Biochemist: What surface does the binder cover on this DUF403 domain-containing protein from a Rhodospirillaceae bacterium?

Structural biologist: A mostly helical one, mixing aromatic and aliphatic side chains with charged and polar groups. Every structure here, and every gain, loss or tie, is computed rather than measured.

Biochemist: The target sequence is MSFDKFCPYLNELENLTQEIRQAPEFSMHASGLSRDELLARFELSRTLINLLHFATIHLMRANAEDYDTESQNWILTSIDRAADDVRGRARQEKTASVKKLADRSLGLISRLIDDLQTAAA

The starting binder, a 94-residue minibinder, is MSYEEVIDQLDEPLKEVAKLVAKKSSKEEVVKVLKKISSIAGNKNFKDQLSFFIEEFNSEDEKKKSKSLIKLINYLRKIYYKYQKELFLEMLDE

Computed backbone of the complex, before any changes:
């Protein structure tokens, strides 16, 4: 991946991770939610951060000579499974801002993976 | 040590492990970080799992070492998540 795309993606991944960590909608003090709903939101926030973390590892290793095909497939499978988990949890969310954060995260990952695959070709 | 204190002390070591994954790392660098994490979180199952990863990382198979380091990162994030969840549940029950 070219330097012109690497730094912006790394910045977007970090900024979005911090936005999720700081979002009041994921706070245990979010109003109008039952205990189970608060826990479900907490788990969605952790799944989102996990997704962004795997994507960050993939980005940082993309140009490494020792990043073999088996390791790449394992990380990409991990990203795919986390993204599926995010989609499943986000479908149960009724709050538009929470769904928007999930959609922004999934969109960022999709663009990153597409750009990394194009650069490798 | 409280769950909050464990979480606060794990942030830097987890970033260090991510750096080790991004480059080819010596055994000594990995073991130093794993010992620090083990001292923070400190239960027997966690220490046994870290010992397992150290043994896999010492393998002469380079694919096994690279795969072990990625598995280690995933395991450490699951532990960090577990502490965060336990803290969240504790605060909900107050």
């Amino acid at each position: 991946m070219s330097f012109d795309k690497f730094c912006p993606y790394l910045n977007e991944l970090e900024n979005l991770t911090q936005e999720i960590r700081q979002a009041p909608e994921f706070s245990m003090h979010a109003s109008g939610l039952s205990r189970d709903e608060l826990l479900a939101r907490f788990e969605l926030s952790r799944t989102l951060i996990n997704l962004l973390h795997f994507a960050t590892i993939h980005l940082m290793r993309a140009n490494a000579e020792d990043y073999d095909t088996e390791s790449q497939n394992w990380i990409l499978t991990s990203i795919d499974r986390a993204a599926d988990d995010v989609r499943g949890r986000a479908r149960q969310e009724k709050t538009a801002s929470v769904k928007k954060l999930a959609d922004r995260s999934l969109g960022l990952i999709s663009r990153l993976i597409d750009d990394l695959q194009t650069a490798a070709a | 040590m409280s769950y909050e204190e464990v979480i606060d002390q794990l942030d830097e070591p987890l970033k260090e492990v991510a750096k080790l994954v991004a480059k080819k790392s010596s055994k000594e660098e990995v073991v130093k970080v794993l010992k620090k994490i083990s001292s923070i979180a400190g239960n027997k199952n966690f220490k046994d799992q870290l010992s397992f990863f150290i043994e896999e990382f010492n393998s002469e198979d380079e694919k096994k070492k690279s795969k072990s380091l990625i598995k280690l990162i995933n395991y450490l994030r699951k532990i960090y998540y577990k502490y965060q969840k336990e803290l969240f549940l504790e605060m909900l029950d107050e």

What does K85D, in the binder's fourth helix, do?

Structural biologist: It is predicted to be deleterious. Neither the start nor the mutant has a reliable pose, so contacts cannot say why. The start remains the running best.

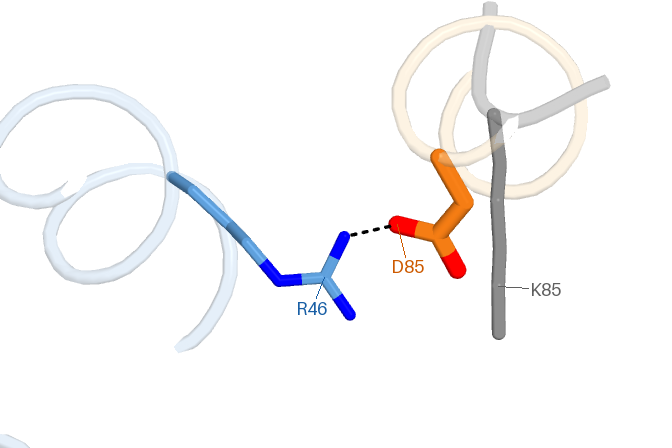
K85D near target Arg46, with the old binder laid onto the new pose; old side chains are gray, new ones orange and target residues blue. In every panel, a dashed line is a polar contact in that particular model; the text follows the consensus of the predictions, so the two can differ.

Biochemist: What about E12F in helix 1, with I70R and Y81F in helix 4?

Structural biologist: This mutant is a better predicted binder and becomes the running best. A credible pose appears: Arg70 pairs with target Glu70 and lies against target Trp74, while Phe81 rests on target Arg46 and Asn50. Phe12 makes no consistent contact. Arginine suits an acid beside an aromatic ring, but no single replacement can take the credit.

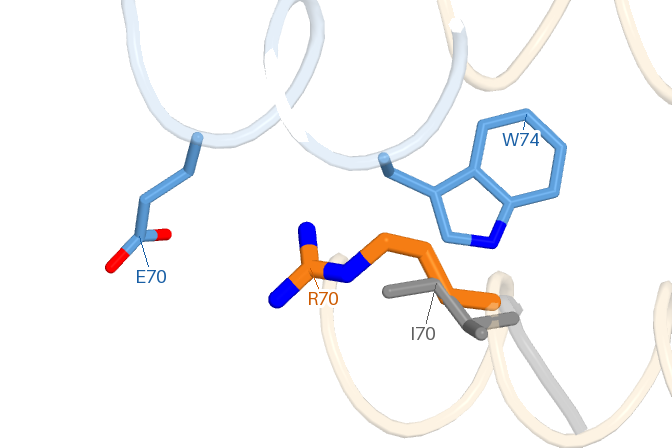
I70R with target Glu70 and Trp74, the old binder laid onto the new pose.

Biochemist: And K15F and A18Q in helix 1, plus I73A?

Structural biologist: The mutant is predicted to bind far more tightly, so all three carry forward. Lys15 touched only target His53, whereas Phe15 also covers Thr56 and Ile57. Gln18 keeps alanine's contact with target Phe54 and adds a hydrogen bond to Asn50. Ala73, like isoleucine, touches target Trp74, which gains a hydrogen bond from binder Asn74. Broader nonpolar coverage and new polar pairings probably contribute together.

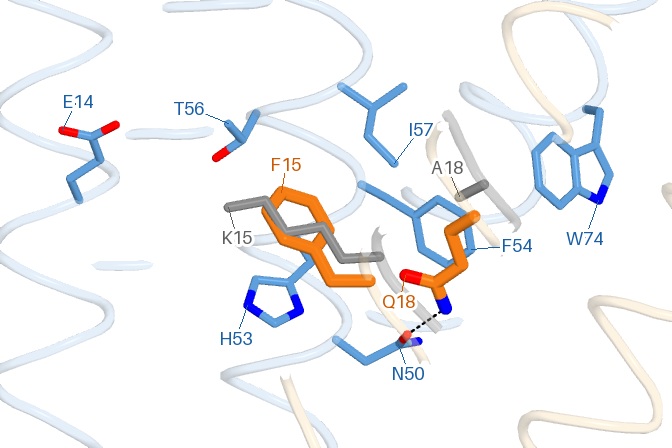
A18Q and K15F among target Asn50, His53, Phe54, Thr56 and Ile57.

Biochemist: How do D8N, K23A and N58K fare?

Structural biologist: Together they are predicted to be neutral, and are not kept. Asn8 still touches target Arg21 without aspartate's salt bridge, Ala23 only grazes target Arg61 where lysine lay against it, and position 58 stays off the interface. Binder Tyr3 also loses target Phe42. These contacts may be dispensable, or the effects may offset each other.

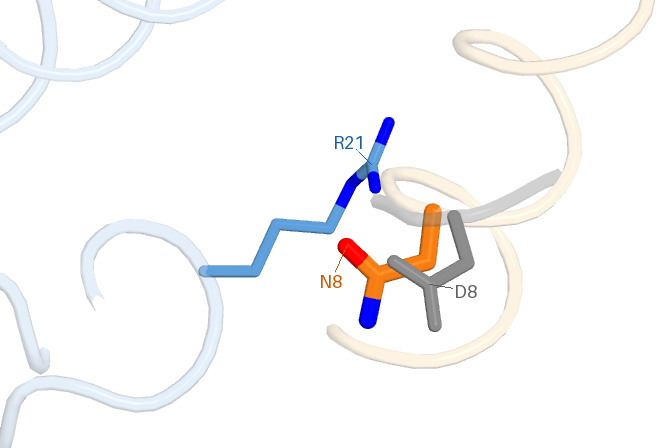
D8N beside target Arg21.

Biochemist: What about D11H, in helix 1?

Structural biologist: Weaker binding is predicted, so the running best stands. Asp11 forms salt bridges with target Arg21 and Arg46. Histidine instead hydrogen-bonds to target His53, the pose shifts, and binder Tyr3 leaves target Phe42. Two arginines presumably favor a negative charge here.

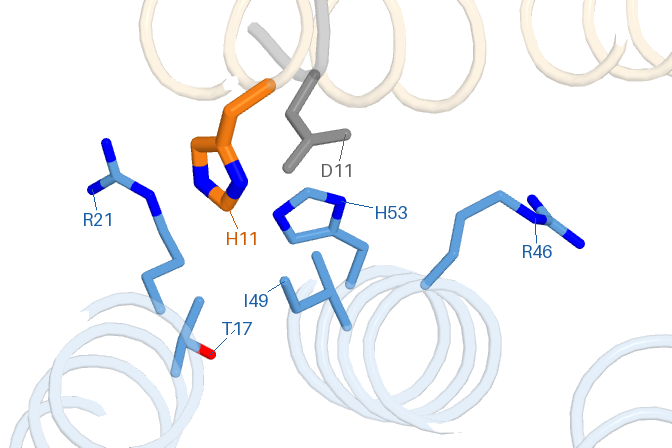
D11H with target Arg21, Arg46 and His53.

Biochemist: And R77Q, in helix 4?

Structural biologist: It is predicted to be beneficial and joins the running best. Arginine merely lay against target Asn50, while glutamine hydrogen-bonds to it, suggesting that one amide suits another here. Binder Ala22 also gains a backbone hydrogen bond to target Ser71, and binder Gln84 meets target Arg46.

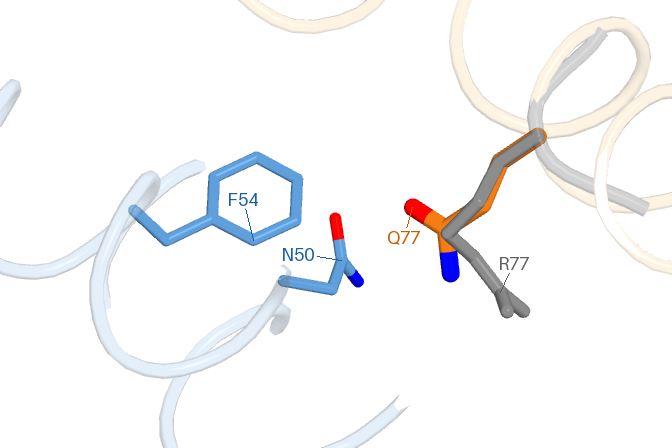
R77Q beside target Asn50 and Phe54.

Biochemist: What happens with A22L, K24Y and K85R?

Structural biologist: This is a much poorer predicted binder, and is dropped. Leu22 reaches target Ile57 and Tyr67 but leaves Ile75, and its backbone hydrogen bond moves from Ser71 to Arg61. In the binder's loop, Tyr24 gives up lysine's salt bridge to target Asp68 and just brushes Asp66. Arg85 keeps target Leu39 and adds a salt bridge to Glu43, while binder Phe15 loses target Thr56. The lost loop pairing or leucine's bulk may outweigh the additions.

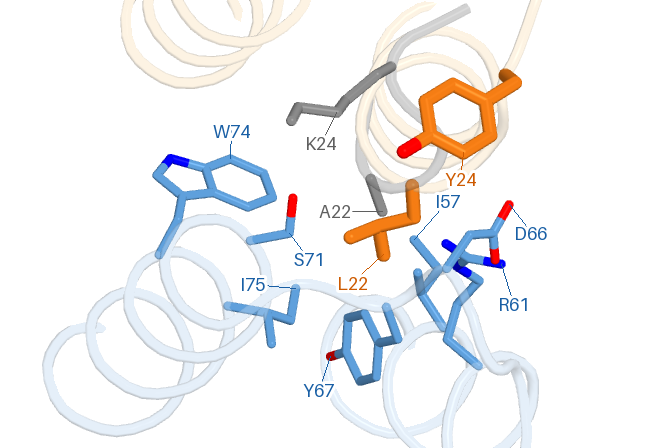
A22L and K24Y near target Ile57, Arg61, Asp66, Tyr67 and Ser71.

Biochemist: And D11H, now that Gln77 is present?

Structural biologist: It is predicted to be strongly deleterious, and is not kept. Aspartate held both target arginines and touched Ile49; histidine finds no lasting partner. Despite new hydrogen bonds elsewhere, binder Phe15 loses target Thr56 and Ile57, and binder Ile7 loses target Phe42. Asp11 seems to position the helix.

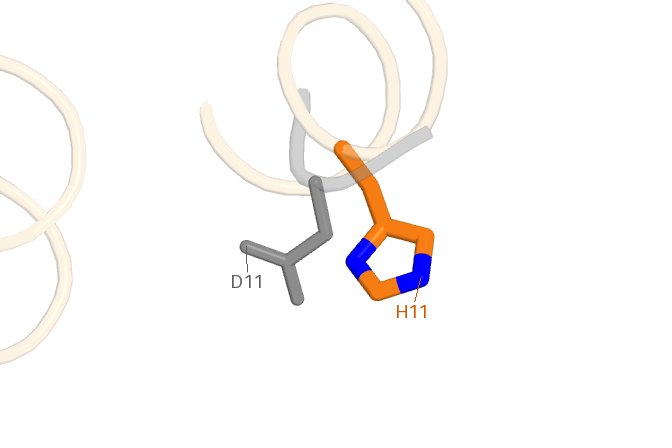
D11H, with the old binder laid onto the new pose and no target residue close enough to draw.

Biochemist: What of Q77K, F81P and K85L, all in helix 4?

Structural biologist: Predicted binding is far weaker, so the running best holds. No reliable pose remains for the stretch that engaged target Asn50, Arg46 and Leu39. Proline tends to break helices, making it a suspect, but its effect is not isolated.

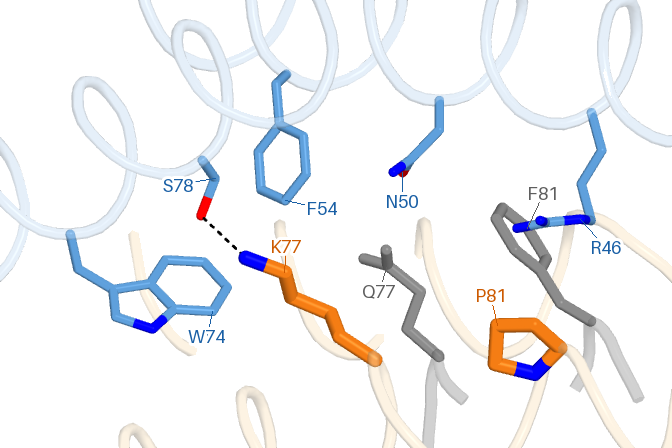
Q77K and F81P near target Arg46, Asn50 and Phe54.

Biochemist: How about F15M, K19H and A22V?

Structural biologist: The combination is predicted to be neutral and is left behind. Met15 covers the same target residues as phenylalanine. His19 keeps lysine's contact with target Ile57 and adds Met60 and Arg61. Val22 touches more of the target, including Tyr67 and Trp74, but the backbone hydrogen bond to Ser71 goes, as does binder Gln18's bond to target Asn50. Extra packing may just balance those losses.

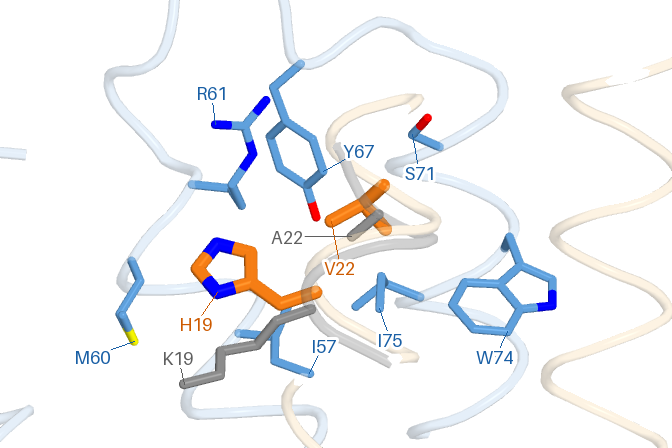
A22V and K19H near target Ile57, Met60, Arg61, Tyr67 and Trp74.

Biochemist: And L14F, F15W and R70M?

Structural biologist: That makes a far poorer predicted binder, with no dependable pose, and it is discarded. Leu14 only skimmed target Asn50, and Phe15 already covered its patch, so larger rings might crowd the interface. Methionine also cannot replace Arg70's salt bridge to target Glu70.

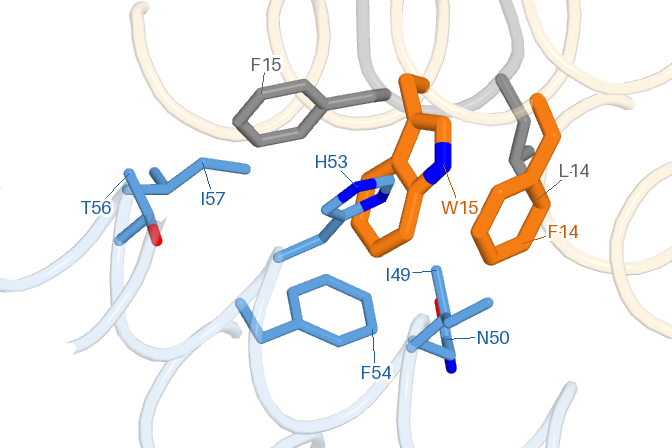
F15W and L14F near target Asn50, His53, Thr56 and Ile57, the mutant laid onto the earlier pose.

Biochemist: What does P13K do in helix 1?

Structural biologist: The mutant is predicted to bind more tightly and becomes the running best. Neither residue has a consistent target contact, so contacts do not explain it. Removing proline may steady the helix.

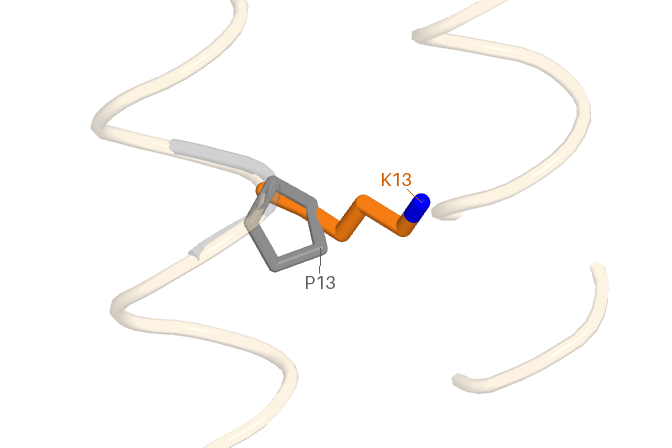
P13K, with no target residue close enough to draw.

Biochemist: What about D11H with L14K and K23A?

Structural biologist: They are predicted to be highly deleterious, and none is kept. The pose changes, with His11 exchanging aspartate's two salt bridges for packing on target Thr17, Gln18 and Arg21 and a hydrogen bond to that glutamine. Lys14 grazes target His53 instead of Asn50, and Ala23 loses target Arg61. This fits the earlier D11H results, though the other replacements may contribute.

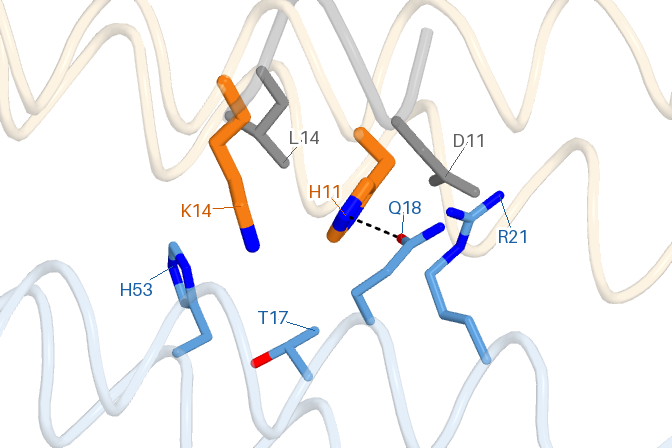
D11H and L14K with target Thr17, Gln18, Arg21 and His53, the old binder laid onto the new pose.

Biochemist: And S68A, in helix 4?

Structural biologist: It is predicted to be neutral, so serine stays. Neither side chain holds onto the target, and binder Asp11's added contact with target Ile49 makes no evident difference.

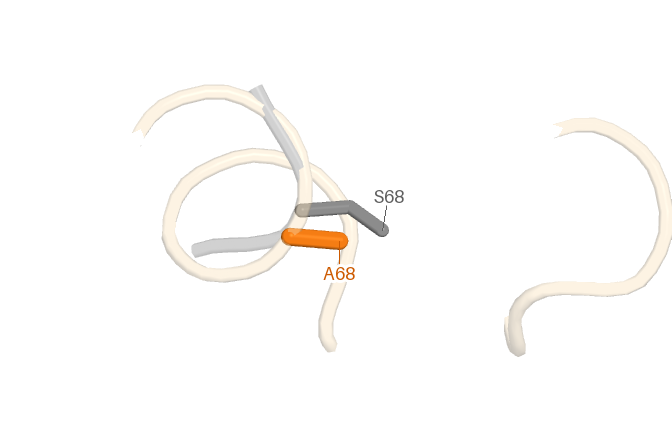
S68A, with no target residue near enough to show.

Biochemist: How do F15T, Q18V and L89W compare?

Structural biologist: The mutant is expected to bind much more weakly and is set aside. Thr15 hydrogen-bonds to target His53 and keeps Ile57 but loses Thr56. Val18 keeps target Phe54 and adds Ile57 and Trp74, yet cannot hydrogen-bond to Asn50, which binder Phe81 also leaves. Trp89 retains leucine's contact with target Leu39 and adds Arg35. The new contacts apparently do not repay the losses around target Asn50 and Thr56.

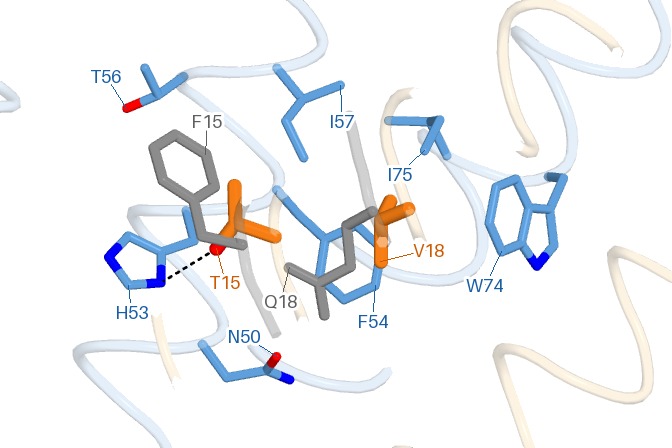
Q18V and F15T among target Asn50, His53, Phe54, Ile57 and Trp74.

Biochemist: And K85D on this running best?

Structural biologist: It is predicted to be severely deleterious and is not adopted. Lys85 lay against target Leu39, and with aspartate no trustworthy pose remains. A short acid probably packs poorly there and may repel nearby target Glu43.

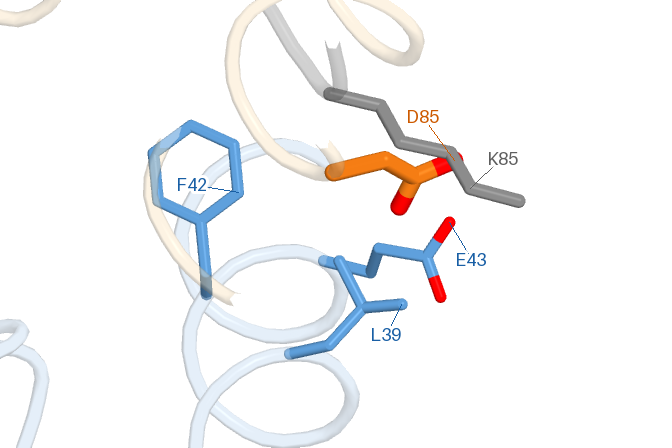
K85D near target Leu39, Phe42 and Glu43, the mutant laid onto the earlier pose.

Biochemist: Which design is best overall?

Structural biologist: The one carrying E12F, P13K, K15F, A18Q, I70R, I73A, R77Q and Y81F. It is a far better predicted binder than the start, with a confidently modelled interface.

Its sequence is MSYEEVIDQLDFKLFEVQKLVAKKSSKEEVVKVLKKISSIAGNKNFKDQLSFFIEEFNSEDEKKKSKSLRKLANYLQKIYFKYQKELFLEMLDE

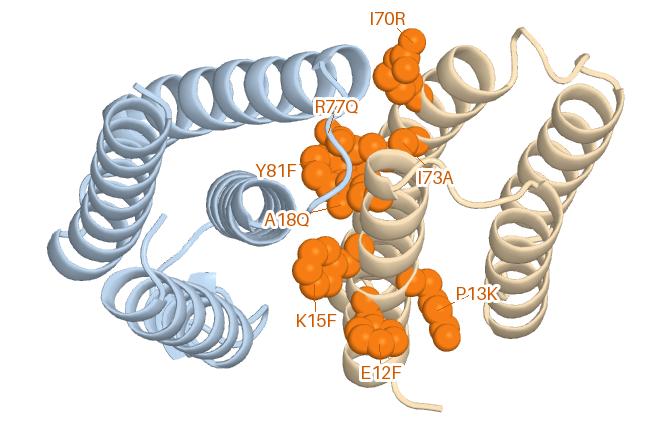
The final complex, with the target pale blue, the binder pale orange and side chains that differ from the start as orange spheres.

Biochemist: So what does this target want?

Structural biologist: The predictions favor binder helices 1 and 4 lying along it, with Asp11 between target Arg21 and Arg46. They favor phenylalanine, or perhaps methionine, at binder position 15 over target His53, Thr56 and Ile57, and glutamines at binder 18 and 77 bonding to target Asn50. Binder Arg70 and Lys24 meet target Glu70 and Asp68, and binder Phe81 covers target Arg46 and Asn50. Binder Phe88, Leu89, Met91 and Leu92 cover the nonpolar patch of target Met28, Leu38, Leu39 and Phe42, though none is varied alone.

The predictions most clearly disfavor histidine at binder 11 and aspartate at binder 85. They also suggest avoiding proline in the binding helices and, less certainly, bulkier rings at binder 14 and 15.